# Side-chain replacements in a nanobody against a carrier domain

The target was a carrier domain-containing protein from Morganellaceae, and the sequence used may be a single domain of it. The site was largely helical, a hydrophobic patch bordered by charged side chains and loops.

Target sequence: MKDLETIAKEIREFIENNISVFDDEIELLDDTNIFTSGLVNSLFAMRLLCFIEEKCAVTIPDEYIERENFVSINAMLELINKIRG

Starting nanobody (VHH): EVQLLESGGGEVQPGGSLRLSCAASGFTFSSSAMHWYRQAPGKQREWVSTILEDGFKAYASSVKGRFTISRDNAKNTLYLQMSSLRAEDTAVYYCAKPVDNWDIWNDPLYWGQGTLVTVKP

Structure prediction before any mutation:
Amino acid sequence: MKDLETIAKEIREFIENNISVFDDEIELLDDTNIFTSGLVNSLFAMRLLCFIEEKCAVTIPDEYIERENFVSINAMLELINKIRG
Amino acid sequence: EVQLLESGGGEVQPGGSLRLSCAASGFTFSSSAMHWYRQAPGKQREWVSTILEDGFKAYASSVKGRFTISRDNAKNTLYLQMSSLRAEDTAVYYCAKPVDNWDIWNDPLYWGQGTLVTVKP
């Protein structure tokens, strides 16, 4: 089971590799809302869902597929903790 | 005008298979993400699967491993191959396409009229 620090680094890299950078003043912090900041589009959530399931070897229950769980690196880490128990 | 026409629904026994199709017109199909949704009697419409323009696929956990989304851009057709069907899969299945903003929670969508899948108890 991967530790959260490793997972956070992998999520950060995944987001950074998919950024449409319009404004270099926008920084990706662990609590940056990646959708309202404009860093990525909302369909990117589909790619995040699959990325997390693959990298963490988990299945995200349908009731957890909601915006609040994917808006930031921290939110995704909390989601992963919730799923893994 | 955007048109989405689903077909392939019907009655099937538990454990059976069906292939749904969605004929699309009125837009550049190959450049659009496409979705399948379903609505069981008395329930809200729920997301089933998405295929992006580059072929990337995502599935709801309730169907993962049993349903396969695919697209044929030469025929402007979206597919959903359903196998190992269960009574809880009984629903009207809808093809959908994004309008402007793409948020699986909030984005406005164009919808087909739906095709009914009934899995007999």

All structures and effects described here came from a predictive model rather than measurement, and real binding may differ. Residues are numbered sequentially along each chain, not by an antibody scheme.

At the start, the nanobody's CDRs and framework Trp47 covered target Leu43, Met46, Leu49 and Ile65, with salt bridges to target Arg47, Glu53 and Arg67. Each step modified the template, meaning the best design up to that point.

## Step 1: D103S

The CDR3 replacement D103S increased predicted affinity and was carried forward. Asp103 had formed a salt bridge with target Arg67 and a backbone hydrogen bond to target Ser42, whereas serine only grazed the surface. Nanobody Trp102 lost a backbone hydrogen bond to Ser42 but gained packing against target Phe35. The loop may have settled more favorably, though the contacts alone did not explain the gain.

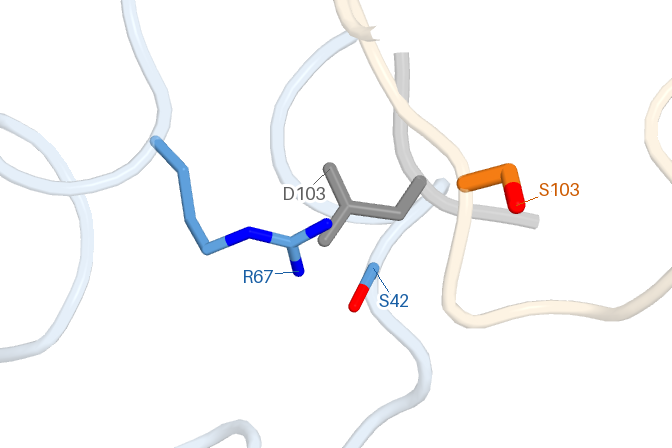
D103S beside target Ser42 and Arg67, with the old side chain gray, the new one orange and target residues blue. Each close-up shows one of several predicted models, with close polar atoms joined by dashes; the text counts only contacts that most of the models share.

## Step 2: I104Y

With I104Y in CDR3, predicted binding was weaker. Isoleucine had rested against target Ser42, Leu43, Met46 and Arg67, while tyrosine merely brushed target Thr36. The larger ring probably could not fit the space that the branched aliphatic chain had filled.

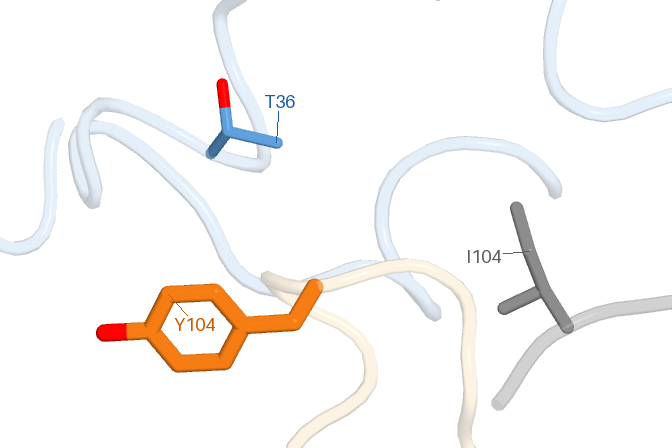
I104Y near target Thr36, with the old binder laid onto the new pose.

## Step 3: N101D and W105L

Together, N101D and W105L were predicted to destabilize the complex greatly. In the template's CDR3, Asn101 made a backbone hydrogen bond to target Ser42, and Trp105 lay against target Ala45, Met46, Ile65, Glu66, Arg67 and Phe70. The variant could not be placed reliably, and this step could not separate the two effects.

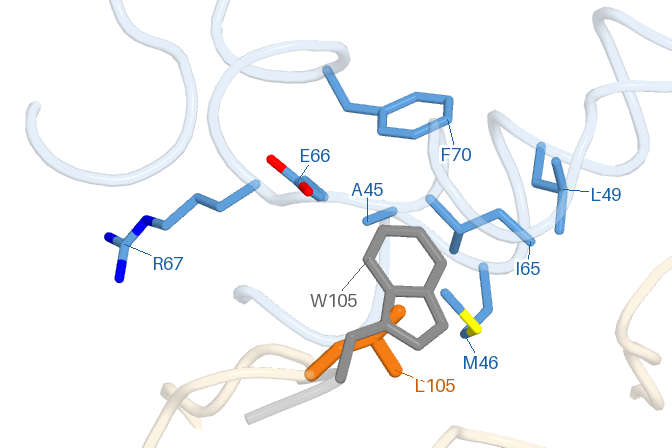
W105L with target Ala45, Met46, Leu49, Ile65, Glu66, Arg67 and Phe70.

## Step 4: F56Y

The CDR2 variant F56Y was predicted to bind far worse. Phe56 had leaned on target Arg47 and Cys50. The added hydroxyl may have been hard to accommodate there, but the variant's pose was too uncertain to show how.

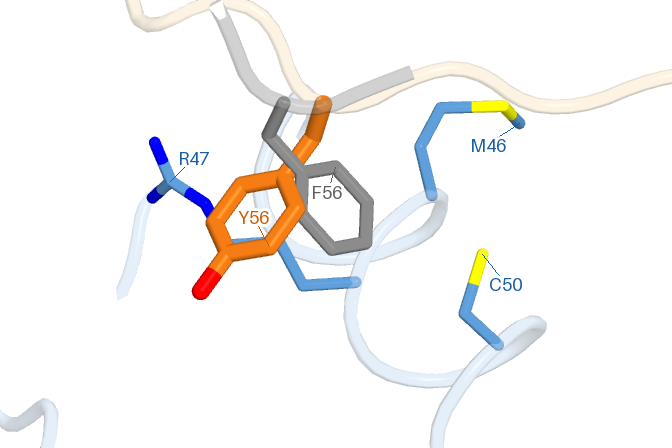
F56Y with target Met46, Arg47 and Cys50.

## Step 5: H35F

H35F, in CDR1, was predicted to stabilize the complex and joined the template. Histidine had scarcely reached target Leu43 and Met46, whereas phenylalanine packed against Leu43. Nanobody Trp102 also gained contact with target Val40. A nonpolar ring plausibly suited this hydrophobic surface better than the polar imidazole.

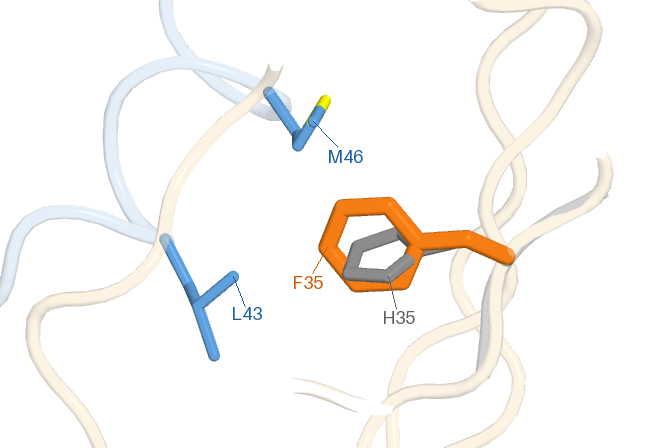
H35F beside target Leu43 and Met46.

## Step 6: W105L

Predicted affinity decreased sharply with W105L alone. The indole had spanned the target from Ala45 and Met46 to Ile65 and Phe70, and with leucine no dependable pose emerged. This replacement could therefore have accounted for the loss in step 3, leaving the effect of N101D unknown.

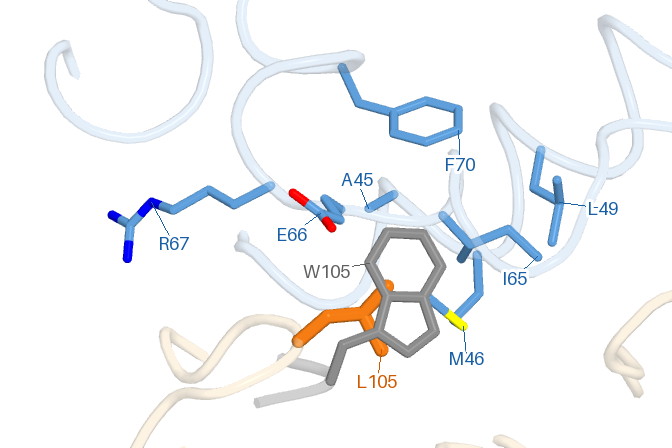
W105L among target residues including Ala45, Met46, Ile65 and Phe70.

## Step 7: Y59R and W102M

Pairing Y59R in CDR2 with W102M in CDR3 gave higher predicted affinity, and both were kept. Tyr59 had hardly touched target Leu49, but arginine formed a salt bridge with target Glu53. Nanobody Lys64 gave up its own bridge to Glu53 and hydrogen-bonded to target Thr59.

Trp102 had contacted target Phe35, Val40, Asn41 and Ser42; methionine instead made a backbone hydrogen bond to target Arg67. Nanobody Phe35 also reached target Met46. Neither replacement could be credited separately.

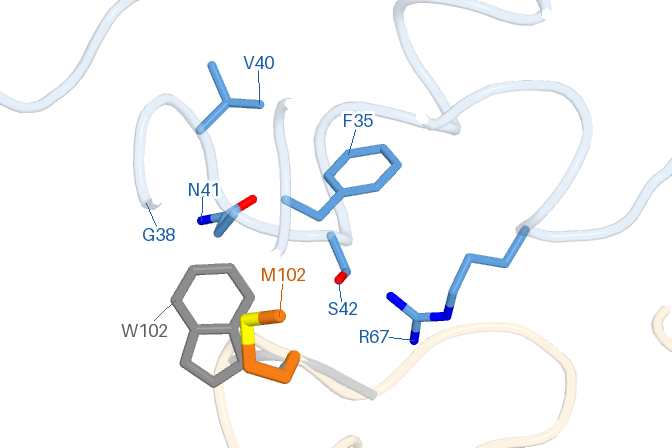
W102M with target Phe35, Gly38, Val40, Asn41, Ser42 and Arg67.

## Step 8: W105L

On the updated template, W105L made predicted binding much weaker. Leucine retained contact with target Met46 and Ile65 but lost Ala45, Glu66, Arg67 and Phe70. Hydrophobicity alone seemed insufficient at a position where the broad, flat indole had covered so much surface.

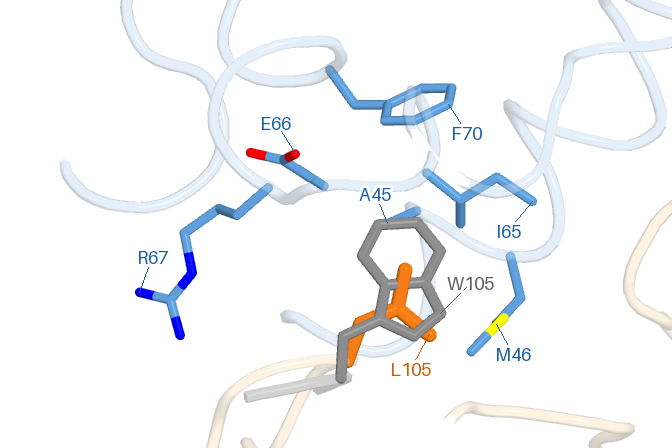
W105L against target Ala45, Met46, Ile65, Glu66, Arg67 and Phe70.

## Step 9: I104F

I104F lowered predicted affinity. Phenylalanine kept isoleucine's contact with target Met46 but not those with Ser42 and Ala45. Nearby, nanobody Asn101 and Met102 lost their backbone hydrogen bonds to the target. As with tyrosine, an aromatic ring here apparently disturbed the seating of CDR3.

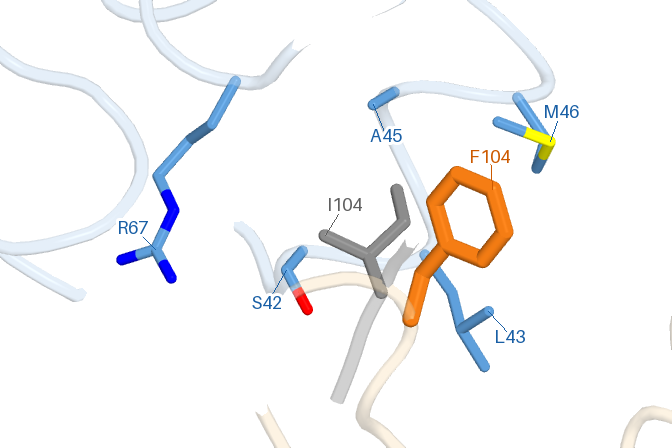
I104F with target Ser42, Leu43, Ala45, Met46 and Arg67.

## Step 10: D107Q

The nanobody carrying D107Q in CDR3 was predicted to bind far worse. Asp107 had formed a salt bridge with target Arg67, while neutral glutamine found no lasting partner. Nanobody Asn101 also lost contacts with target Asn41 and Ser42, suggesting that the bridge helped position the loop.

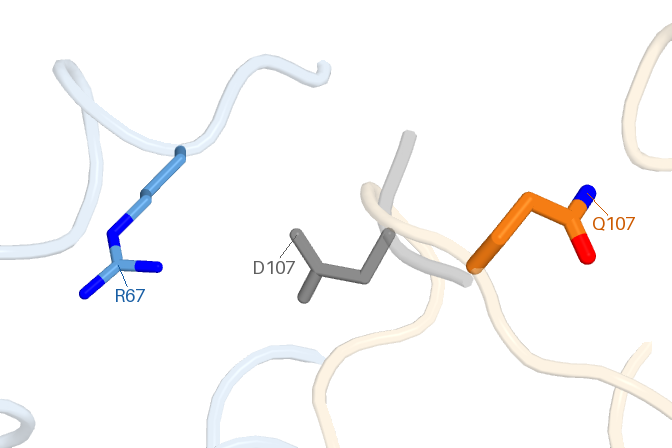
D107Q beside target Arg67.

## Step 11: D107T

Predicted affinity was much lower with D107T. Threonine made no persistent target contact in place of the bridge to Arg67, and backbone hydrogen bonds from nanobody Asn101 and Met102 disappeared. A short polar side chain apparently could not stand in for the carboxylate.

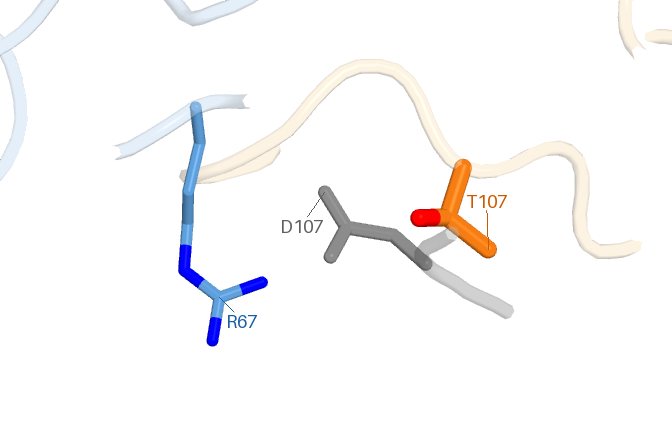
D107T beside target Arg67.

## Step 12: F56E

F56E was predicted to destabilize the complex severely. No trustworthy pose remained, although glutamate might in principle have paired with target Arg47. The phenyl ring's nonpolar packing against target Arg47 and Cys50 probably mattered more than an extra negative charge.

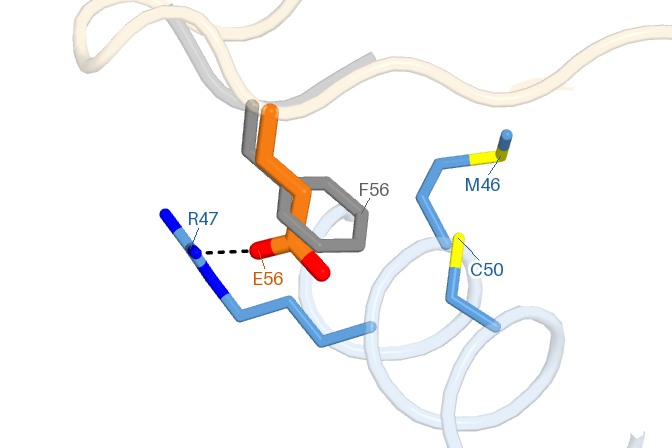
F56E with target Met46, Arg47 and Cys50.

## Step 13: D107E

With D107E, predicted affinity decreased. Glutamate preserved the charge yet did not maintain the salt bridge to target Arg67. The penalty was smaller than for glutamine or threonine, which suggested that charge helped but that aspartate's shorter reach mattered too.

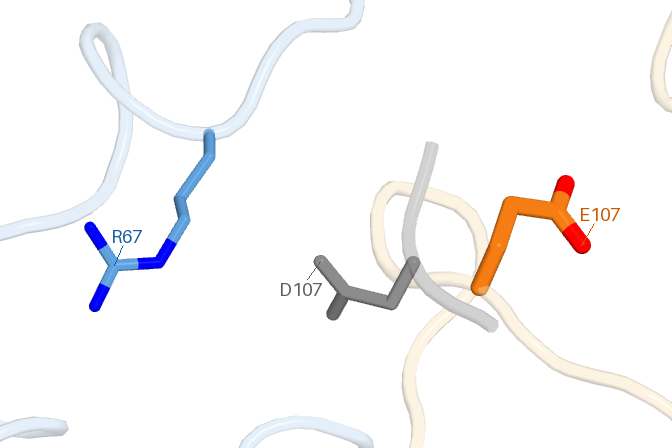
D107E beside target Arg67.

## Step 14: D54V

Predicted binding was far weaker after the CDR2 replacement D54V. Asp54 had formed a salt bridge with target Arg47, which valine could not supply. That loss was a likely cause, although the variant's placement was too uncertain to inspect its contacts.

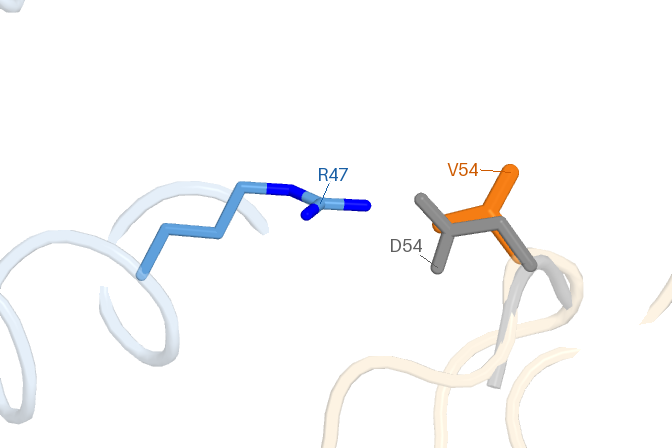
D54V near target Arg47, with the variant laid onto the earlier design's pose.

## Step 15: M102N

The M102N variant was predicted to bind better and became the template. Asparagine kept the backbone hydrogen bond to target Arg67 and added a hydrogen bond to target Ser42. Nanobody Ile104 gained contact with target Leu43 and Arg67 while leaving Ala45. A small amide seemed to suit this polar edge better than methionine.

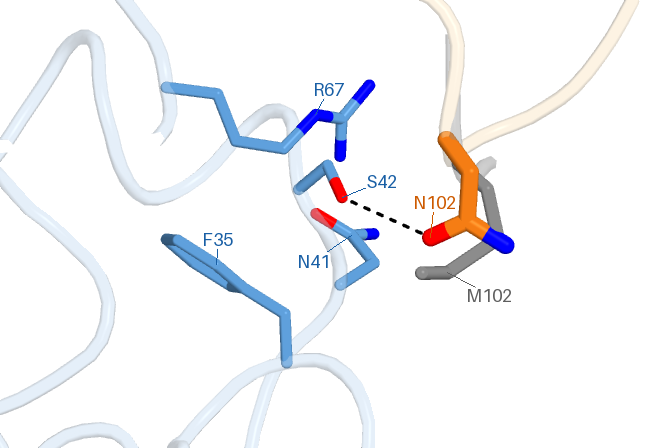
M102N with target Phe35, Asn41, Ser42 and Arg67.

## Step 16: F56Y

Applied to this template, F56Y gave much lower predicted affinity. Tyrosine lay against target Arg47 and Cys50 as phenylalanine had, so the local contacts did not explain the loss. Elsewhere, nanobody Glu46 approached target Asp62, a possible repulsion, although the same approach had accompanied a gain in step 1.

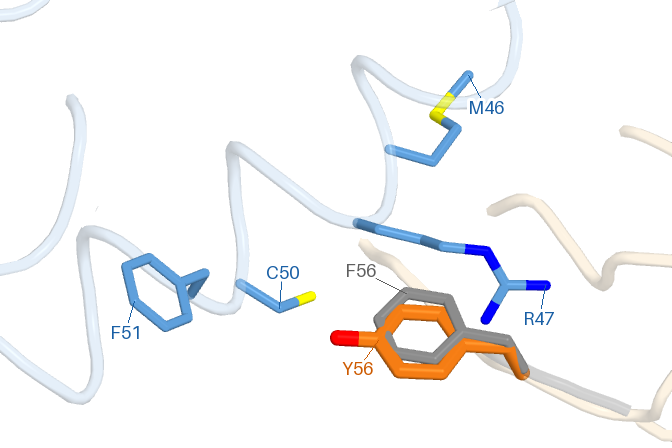
F56Y with target Met46, Arg47, Cys50 and Phe51.

## The final design

The best design was that of step 15, predicted to bind far better than the start. It carried H35F, Y59R, D103S and, by way of methionine, W102N.

Final sequence: EVQLLESGGGEVQPGGSLRLSCAASGFTFSSSAMFWYRQAPGKQREWVSTILEDGFKARASSVKGRFTISRDNAKNTLYLQMSSLRAEDTAVYYCAKPVDNNSIWNDPLYWGQGTLVTVKP

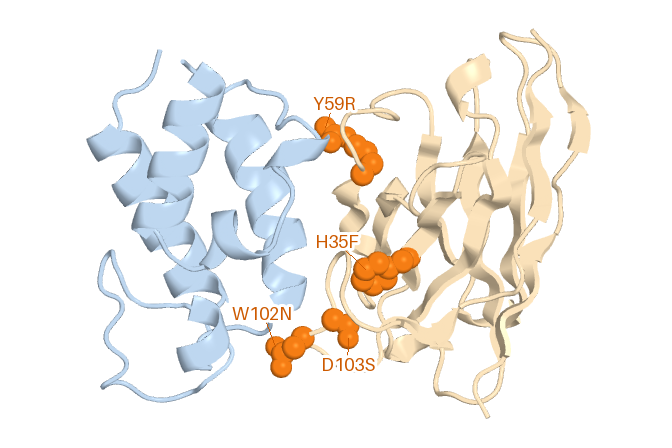
The whole final complex, with the target pale blue, the nanobody pale orange and side chains that differ from the start as orange spheres.

## What this target wants from a binder

The predictions favored closely fitted nonpolar side chains over the target's Leu43, Met46, Ile65 and Phe70. On the nanobody, that meant a broad tryptophan at 105, a branched isoleucine at 104 and a phenylalanine at 35, with another phenylalanine at 56 against target Arg47 and Cys50. Framework Trp47 shared in the packing but was never varied.

Around that core, they favored nanobody aspartates at 54 and 107, paired with target Arg47 and Arg67, and small polar residues at 102 and 103. Nanobody Arg59 complemented target Glu53, though its benefit was never isolated.

The replacements to avoid, by these predictions, were aromatic rings at 104, leucine at 105, a hydroxyl or negative charge at 56, valine at 54 and even the conservative glutamate at 107. Salt bridges had to be judged individually: predicted affinity fell on replacing Asp54 or Asp107, yet rose when Asp103 gave way to serine.